# Redesigning a minibinder against competence protein ComFB

A tryptophan stands out at this site on competence protein ComFB, from the FCB group. It is the site's only aromatic residue and sits in a loop, while its neighbours lie on helices. The binder is a 63-residue helical miniprotein. All structures and binding effects described here are computed predictions, with no experimental measurement behind them.

Target sequence, possibly a single domain of the protein: MKSKLHNYIEDLIWEHIEEELKLWKDICICDQCRLNIAAHVLNHTKPRYYATQNGYSHYVHDSQSGEQLVADVTLGITAAIRVVAKSPNHDSTLGSE

Starting binder: SSSSFSSSETVEELIERIAIDMRIVAYLLRKYKSADGENREIVAEAIERKLEKIRQLIRKILQ

Here is the predicted structure of the unmutated complex.
Amino acid sequence: MKSKLHNYIEDLIWEHIEEELKLWKDICICDQCRLNIAAHVLNHTKPRYYATQNGYSHYVHDSQSGEQLVADVTLGITAAIRVVAKSPNHDSTLGSE
Amino acid sequence: SSSSFSSSETVEELIERIAIDMRIVAYLLRKYKSADGENREIVAEAIERKLEKIRQLIRKILQ
């Protein structure tokens, strides 16, 4: 069965996160930090669920709403990096407890 | 479809990416106008980073 619920914000995070990370100096870009950033964005950005091809196409092909969602994700990633860089969870402190 | 992407991007793909990013900056500037407190600083930083990405994309074309 392929009855799946998707969050288009998560799709955008994975599409954009690598390019956004390259714009920062002196931050950790390990897999755990990427996951922490993605989780932070998902928890602080209004979700955009879809379960059909029509719902997906609305997000992808509507240039006005698509660009707004990319801007929201860009902003969310920026906010998440500021949090993660301030308290890197996988540094020595995360691995102790 | 059956096409495979290489790691390099065409000039047309770069131009399209630049145009999209310019419109994203415009959206972020509108958010900046209505933002306050720490959210205003976060929006400004997002704008600065996106502008740097645009500059890098342009440099790839000019190379």
């Amino acid at each position: 069965m392929k009855s799946k619920l998707h969050n288009y914000i998560e799709d955008l995070i994975w599409e954009h996160i690598e390019e956004e990370l390259k714009l920062w100096k002196d931050i950790c870009i390990c897999d755990q930090c990427r996951l922490n950033i993605a989780a932070h964005v998902l928890n602080h950005t209004k979700p955009r669920y879809y379960a059909t091809q029509n719902g997906y196409s609305h997000y992808v092909h509507d240039s006005q709403s698509g660009e707004q969602l990319v801007a929201d994700v860009t902003l969310g990633i920026t906010a998440a990096i500021r949090v993660v860089a301030k308290s890197p969870n996988h540094d020595s402190t995360l691995g102790s407890e | 479809s059956s096409s495979s992407f290489s790691s390099s991007e065409t000039v047309e793909e770069l131009i399209e990416r630049i145009a999209i990013d310019m419109r994203i900056v415009a959206y972020l500037l509108r958010k900046y106008k209505s933002a306050d407190g720490e959210n205003r600083e976060i929006v400004a930083e997002a704008i600065e980073r996106k502008l740097e990405k645009i500059r890098q994309l342009i440099r790839k074309i000019l190379q």

The tryptophan is the target's Trp24. The binder's third helix lies against it and against target Leu23, Leu75 and Thr78, flanked by the charges of Glu19, Glu20 and Arg82. The binder's second helix covers target Val70 and Ala71, between the acidic Glu67 and Asp72. Each design below edits the working design, meaning the best so far, and is compared with it.

## 1. S2P and R49K

Against the starting binder, S2P with R49K likely wins on predicted binding. Binder position 2, in the first helix, makes no lasting target contact as serine or proline. In the third helix, Lys49 does what arginine did, hydrogen bonding to the backbone of target Leu23 and resting against Leu23 and Trp24. The contacts do not explain the gain, and neither edit can take sole credit. Both enter the working design.

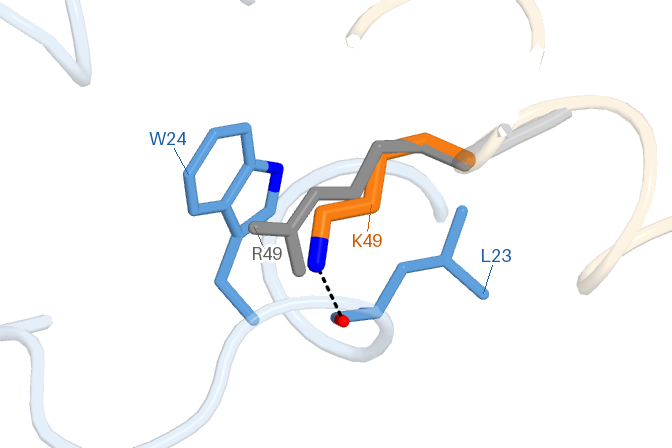
R49K beside target Leu23 and Trp24, with the old side chain gray, the new one orange and target residues blue. Here and below, any dashes link polar atoms that lie close in one sampled model; the description keeps to bonds found in a majority of the models.

## 2. I42L and E45Q

If I42L and E45Q are made, the binder is predicted to bind about equally well. Both lie in its third helix. Leu42 keeps isoleucine's contacts with target Ala79 and Arg82 and also reaches Leu75 and Thr78. Gln45 stays against target Trp24 and Thr78, but meets Arg82 with a hydrogen bond in place of a salt bridge. The pair is not kept.

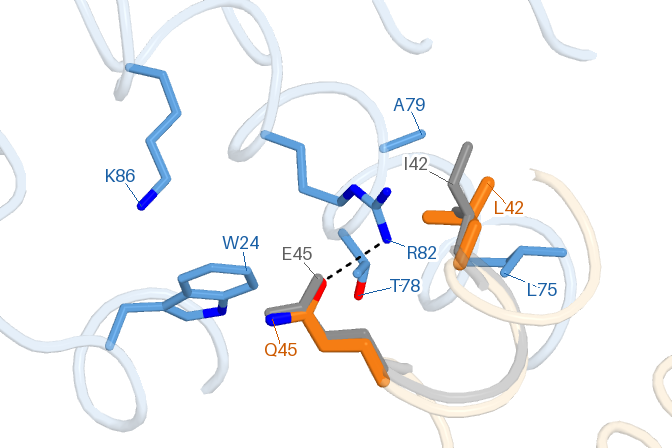
I42L and E45Q among target Trp24, Leu75, Thr78, Ala79 and Arg82.

## 3. R17Y and E52Q

With R17Y and E52Q in place, predicted binding stays about level. Tyrosine at binder position 17, in the second helix, gives up arginine's salt bridge to target Glu19. In the third helix, Gln52 leans on target Leu23 as glutamate did. The bridge may be worth little, as is common for exposed ion pairs. Neither edit is retained.

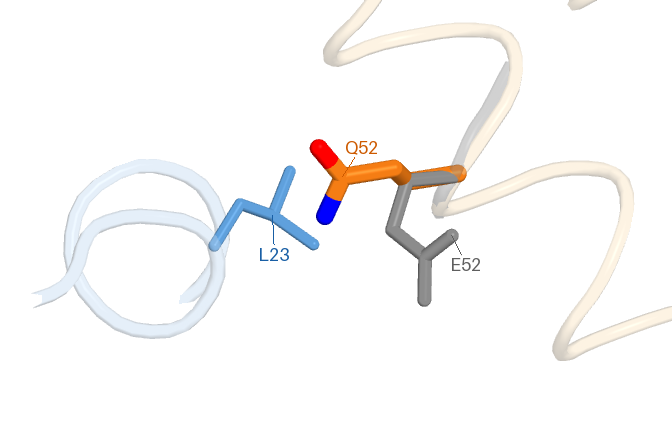
E52Q next to target Leu23.

## 4. K50R and E52A

Against the working design, K50R with E52A likely loses on predicted binding. Binder Arg50, in the third helix, preserves lysine's salt bridge to target Glu20 and turns a packing contact with Thr74 into a hydrogen bond. Ala52 no longer reaches target Leu23. Uncovering that leucine is a plausible cost, though the bulkier arginine could also contribute. Both edits are dropped.

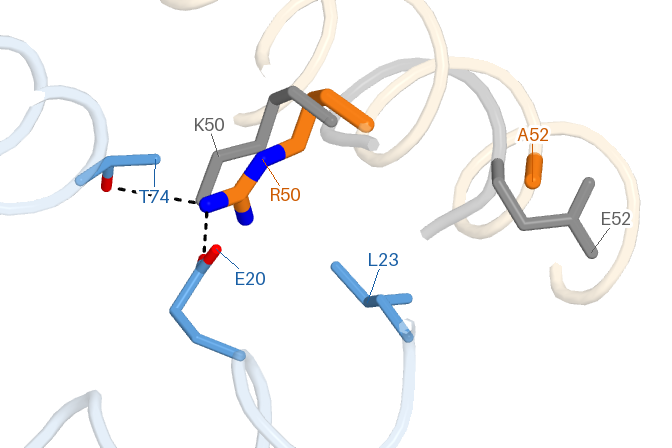
K50R and E52A with target Glu20, Leu23 and Thr74.

## 5. E45R and K49A

If E45R and K49A are made, the binder is expected to bind far worse. No reliable bound arrangement emerges, so only the old contacts can guide us. Binder Glu45 paired with target Arg82, which an arginine would tend to repel. Alanine lacks the reach and the amino group that Lys49 used at target Leu23 and Trp24. Either change could be responsible, and both are discarded.

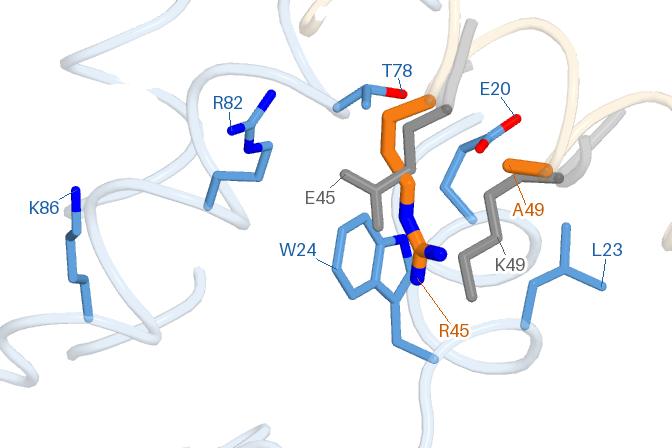
E45R and K49A near target Leu23, Trp24, Thr78 and Arg82.

## 6. S1N

With S1N in place, computed binding is essentially unchanged. Neither serine nor asparagine at the binder's N-terminus holds a contact with the target, so this polar swap has little to act on. Ser1 stays.

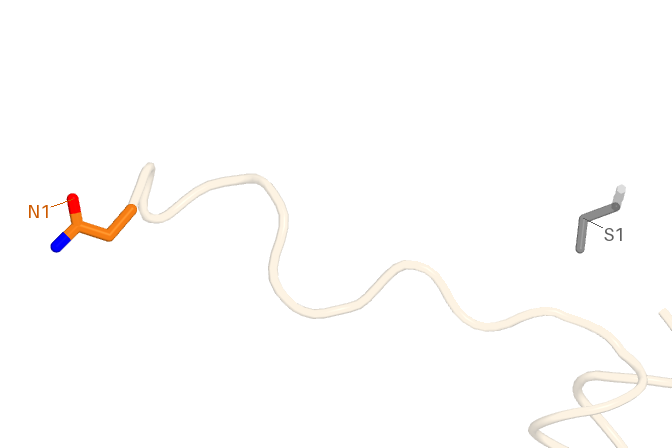
S1N, with the old binder laid onto the new pose and no target residue close enough to draw.

## 7. L28M

Against the working design, L28M likely ties on predicted binding. In the binder's second helix, leucine touches target Ala71, and the longer methionine extends to Thr74 and Leu75 too. Meanwhile, contact with target Thr78 passes from binder Glu45 to Ile42. Touching more residues brings no clear benefit here, and Leu28 remains.

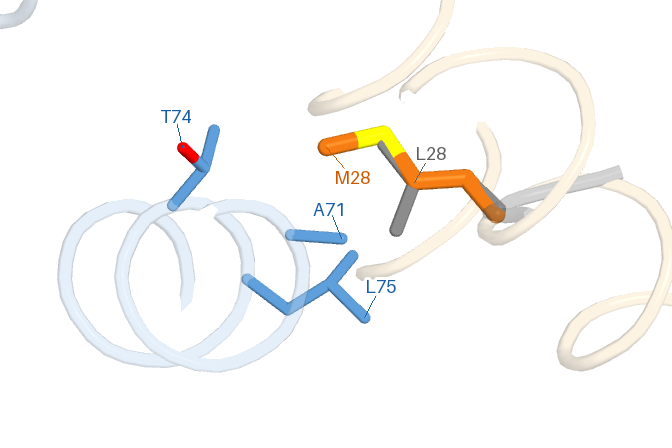
L28M facing target Ala71, Thr74 and Leu75.

## 8. R17L and K31Q

If R17L and K31Q are made, modelled binding is about as good as before. Binder Leu17 abandons the salt bridge to target Glu19. Further along the second helix, Gln31 replaces lysine's salt bridge to target Asp72 with a hydrogen bond and leaves Leu75. Binder Ile20 also slips off target Glu67. Neither bridge appears essential, but the edits are not adopted.

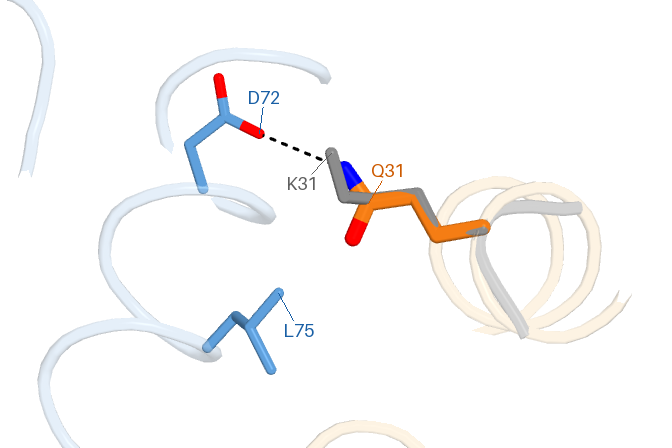
K31Q with target Asp72 and Leu75.

## 9. K53R

With K53R in place, predicted binding holds steady. Arginine at this third-helix position of the binder keeps the salt bridge to target Glu19 and the contact with Leu23, while losing lysine's packing against Glu19. Either long, positive side chain seems adequate, and Lys53 stays.

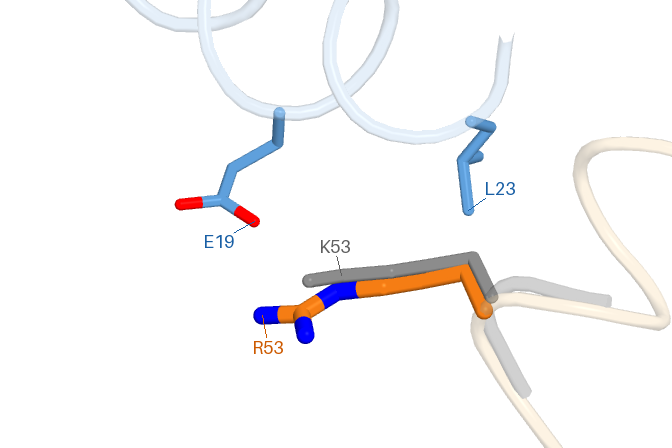
K53R beside target Glu19 and Leu23.

## 10. I24W

Against the working design, I24W likely loses on predicted binding, and by a wide margin. Binder Ile24, in the second helix, sits on target Val70 and Ala71. Tryptophan keeps these contacts and adds Thr74, and binder Tyr27 now presses on target Asp72. However, binder Ile20 leaves target Glu67, and binder Ala46 leaves target Leu75. The large ring probably disturbs the seating of both helices. It is not kept.

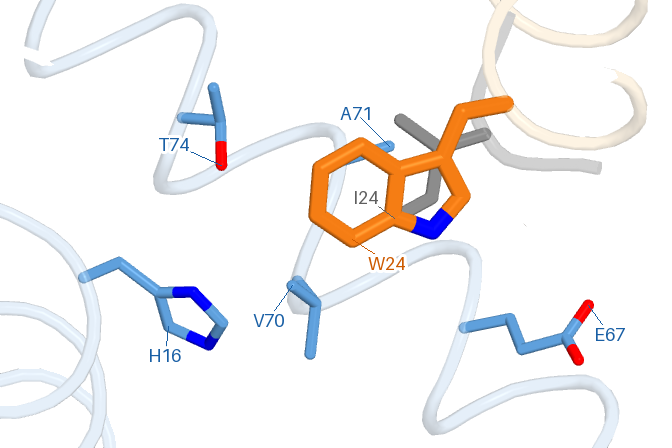
I24W among target Glu67, Val70, Ala71 and Thr74.

## 11. A46P

If A46P is made, the binder is predicted to bind much worse, with no dependable placement on the target. Binder Ala46 fits against target Leu75 and Thr78 from the middle of the third helix. Proline lacks the backbone NH needed for helical hydrogen bonding, so it probably distorts this stretch of the binding face. Alanine stays.

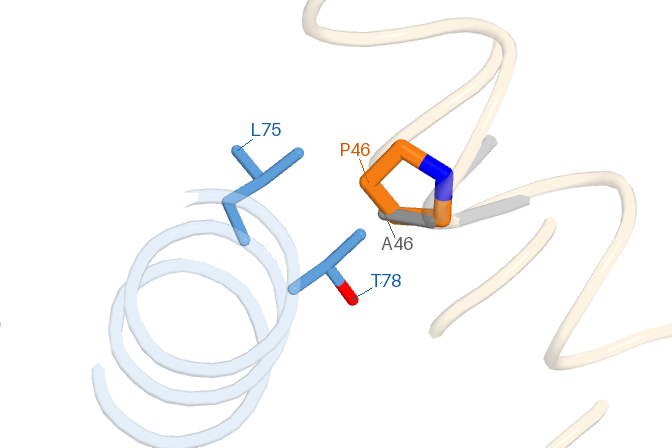
A46P opposite target Leu75 and Thr78.

## 12. I24F and K50R

With I24F and K50R in place, predicted binding falls sharply. Binder Phe24 adds target Glu67 to isoleucine's contacts with Val70 and Ala71. Binder Arg50 again bridges to target Glu20 and hydrogen bonds to Thr74. The resemblance to I24W suggests that aromatic rings fit poorly at position 24, but K50R also featured in design 4 and may share the blame. Both are dropped.

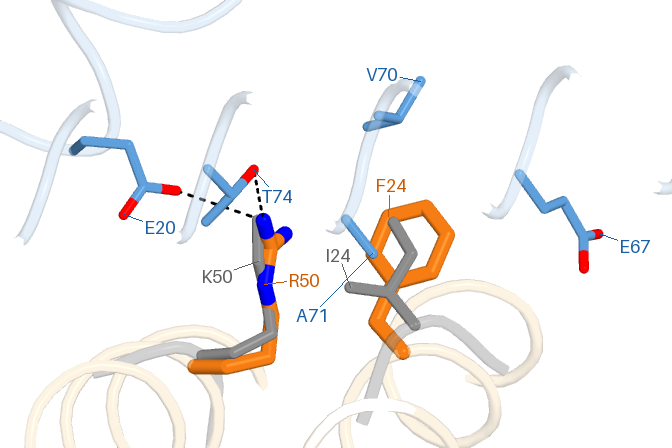
I24F and K50R with target Glu20, Glu67, Val70, Ala71 and Thr74.

## 13. E9Q and E45K

Against the working design, E9Q with E45K likely loses on predicted binding. Binder position 9 lies in a loop, without a stable target contact before or after. Lys45 still lies on target Trp24 and Thr78, but the salt bridge to Arg82 is gone. A positive charge replacing that arginine's partner is the likelier cause. Neither edit goes forward.

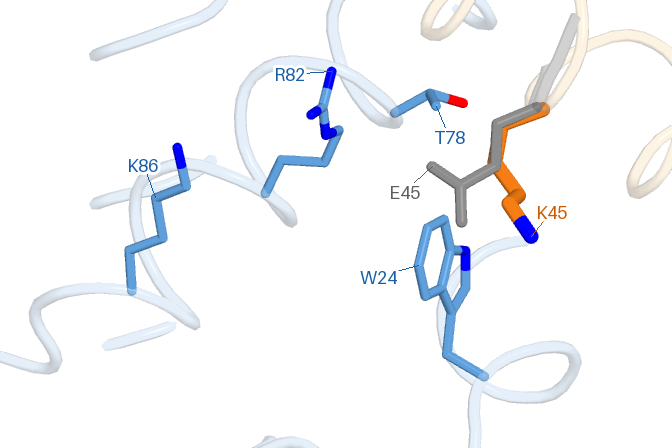
E45K near target Trp24, Thr78, Arg82 and Lys86.

## 14. R23E and E45W

If R23E and E45W are made, the binder is expected to bind far more weakly. In its second helix, Glu23 puts a negative charge beside target Glu67, where arginine formed a salt bridge. Binder Trp45 rests on target Trp24 and Arg82 but loses the Thr78 contact and the ion pair. Binder Ile20 also leaves target Glu67. Charge repulsion and lost pairing may both matter, and the edits are discarded.

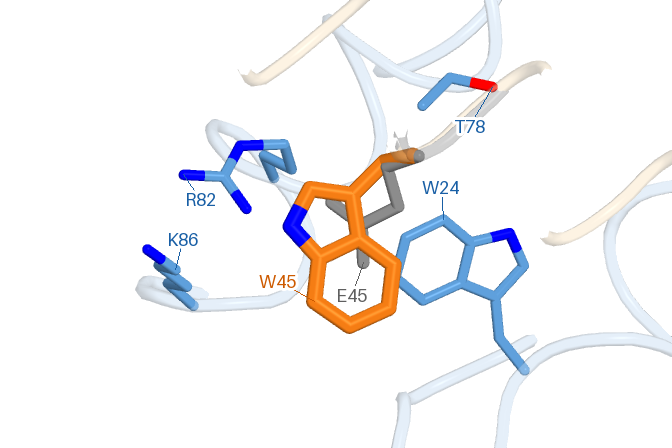
E45W with target Trp24, Thr78 and Arg82.

## 15. Y27L and E45F

With Y27L and E45F in place, predicted binding falls. In the binder's second helix, Leu27 keeps target Ala71 and gains Glu67, giving up tyrosine's Gln68 contact and hydrogen bond to Asp72. Binder Ile24 replaces Ile20 against target Glu67, and binder Lys31 leaves target Leu75. Phe45 merely rests on target Arg82, losing the salt bridge as well as Trp24 and Thr78. This design cannot separate the two effects, and it is set aside.

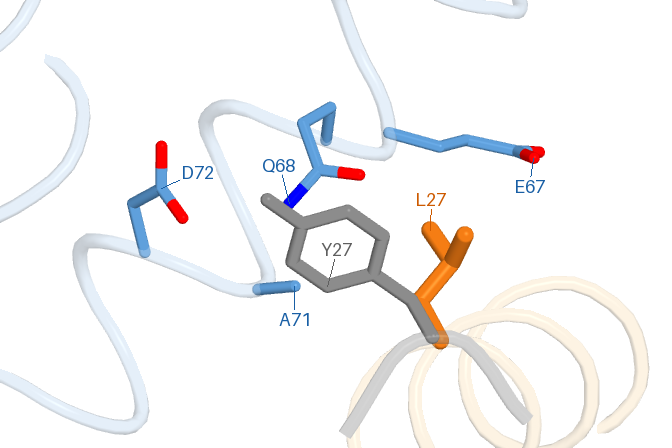
Y27L among target Glu67, Gln68, Ala71 and Asp72.

## 16. E45Q

Against the working design, E45Q likely wins on predicted binding. Binder Gln45 preserves the packing on target Trp24 and Thr78 and trades the Arg82 salt bridge for a hydrogen bond. A neutral amide may be easier to shield from water than a carboxylate while still partnering the arginine. The same edit only tied in design 2, suggesting that I42L offset its benefit. E45Q joins the working design.

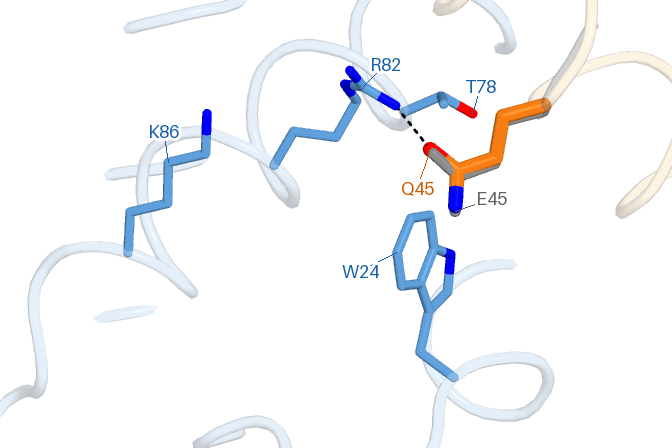
E45Q beside target Trp24, Thr78 and Arg82.

## 17. R17K and Y27L

If R17K and Y27L are made, the binder is predicted to bind better. Binder Lys17 lets go of target Glu19. Leu27 again sits on target Glu67 and Ala71, leaving Gln68 and Asp72. Around it, binder Arg23 and Ile24 settle against target Glu67 as Ile20 withdraws, and binder Lys31 bridges to target Asp72 while leaving Leu75. The smaller leucine may help the second helix seat, although neither edit is tested alone. Both are carried forward.

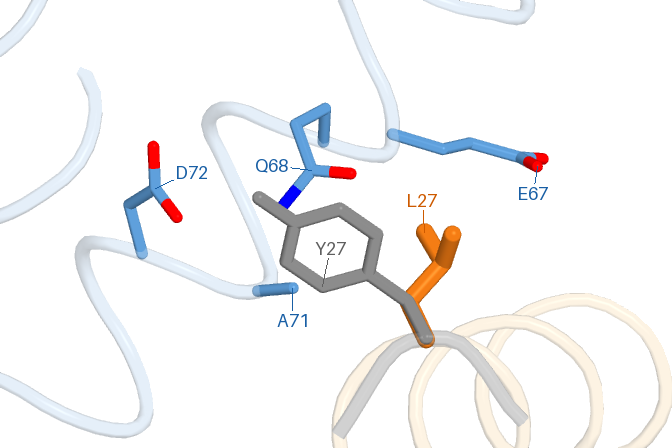
Y27L with target Glu67, Gln68, Ala71 and Asp72.

## 18. I24M and E41D

With I24M and E41D in place, computed binding drops. Binder Met24 keeps target Val70 and Ala71 but loses Glu67. In the third helix, the shorter Asp41 only grazes target Arg82, where glutamate made a salt bridge. Binder Leu28 shifts from target Ala71 to Leu75, and binder Lys31 gains target Gln68 and Leu75, while binder Arg23 and Ala46 lose packing. The altered seating or the lost bridge could explain the drop. Neither edit is kept.

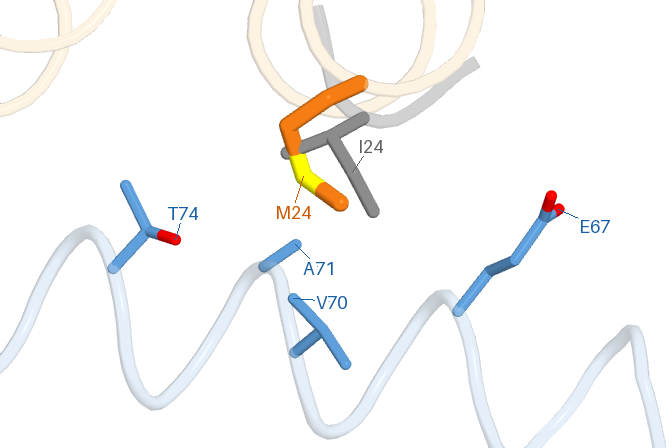
I24M facing target Glu67, Val70, Ala71 and Thr74.

## 19. L27Y and K49R

Against the working design, L27Y with K49R likely loses heavily on predicted binding. Both restore starting residues. Binder Tyr27 regains target Gln68 and the Asp72 hydrogen bond but leaves Glu67, where binder Ile20 takes over from Ile24. Binder Arg49 makes the same contacts as lysine with target Leu23 and Trp24. The contacts do not account for so large a loss, which supports Leu27 and Lys49 as a pair. The working design stands.

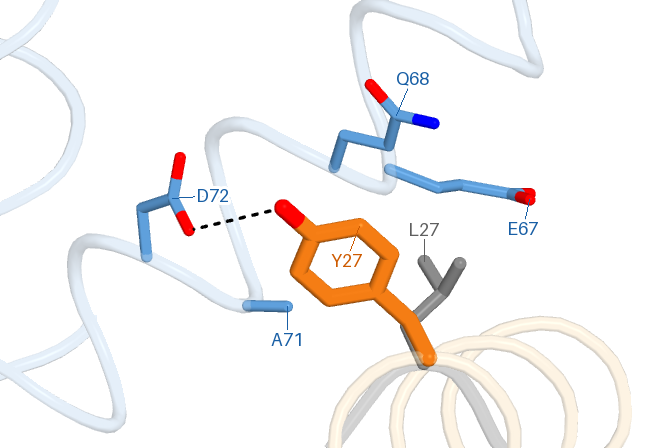
L27Y near target Glu67, Gln68, Ala71 and Asp72.

## What this target wants from a binder

The best overall is design 17, which carries S2P, R17K, Y27L, E45Q and R49K. It is predicted to bind far better than the starting binder, and its interface is modelled with confidence.

Final binder: SPSSFSSSETVEELIEKIAIDMRIVALLLRKYKSADGENREIVAQAIEKKLEKIRQLIRKILQ

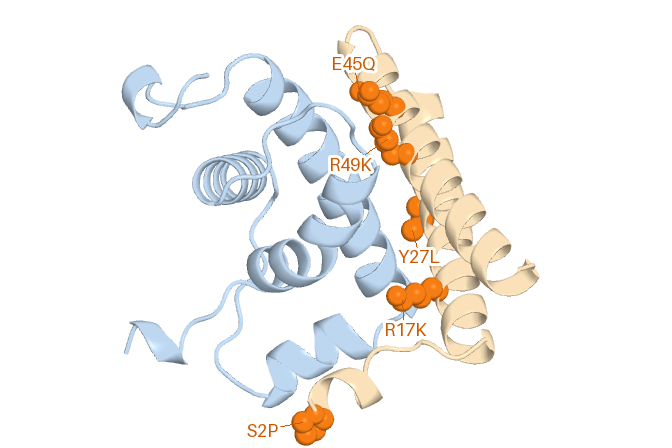
The final complex, with the target pale blue, the binder pale orange and side chains that differ from the start as orange spheres.

On the binder's second helix, the predictions favor moderately sized aliphatic side chains over target Ala71: Ile24, Leu27 and either leucine or methionine at 28. Binder Arg23 and Lys31 complement target Glu67 and Asp72, though glutamine at 31 appears tolerable.

On the third helix, they favor Gln45, which packs against target Trp24 and Thr78 while hydrogen bonding to Arg82. It is the one gain traced to a single edit. Binder Lys49 covers target Leu23 and Trp24, and the small Ala46 and hydrophobic Ile42 and Val43 meet the helix bearing target Leu75 and Ala79. The favored design also keeps binder Glu41 long enough to reach target Arg82, Lys50 paired with target Glu20, and long side chains at 52 and 53 against target Leu23.

The predictions argue against aromatic bulk at binder position 24 and proline at 46. Less firmly, because these edits came in pairs, they disfavor positive or aromatic residues at 45, an acid at 23, arginine at 50, and shortening 41, 49 or 52. Extra contacts alone are no guide, and the modelled target seems to prefer side chains that let both helices sit snugly.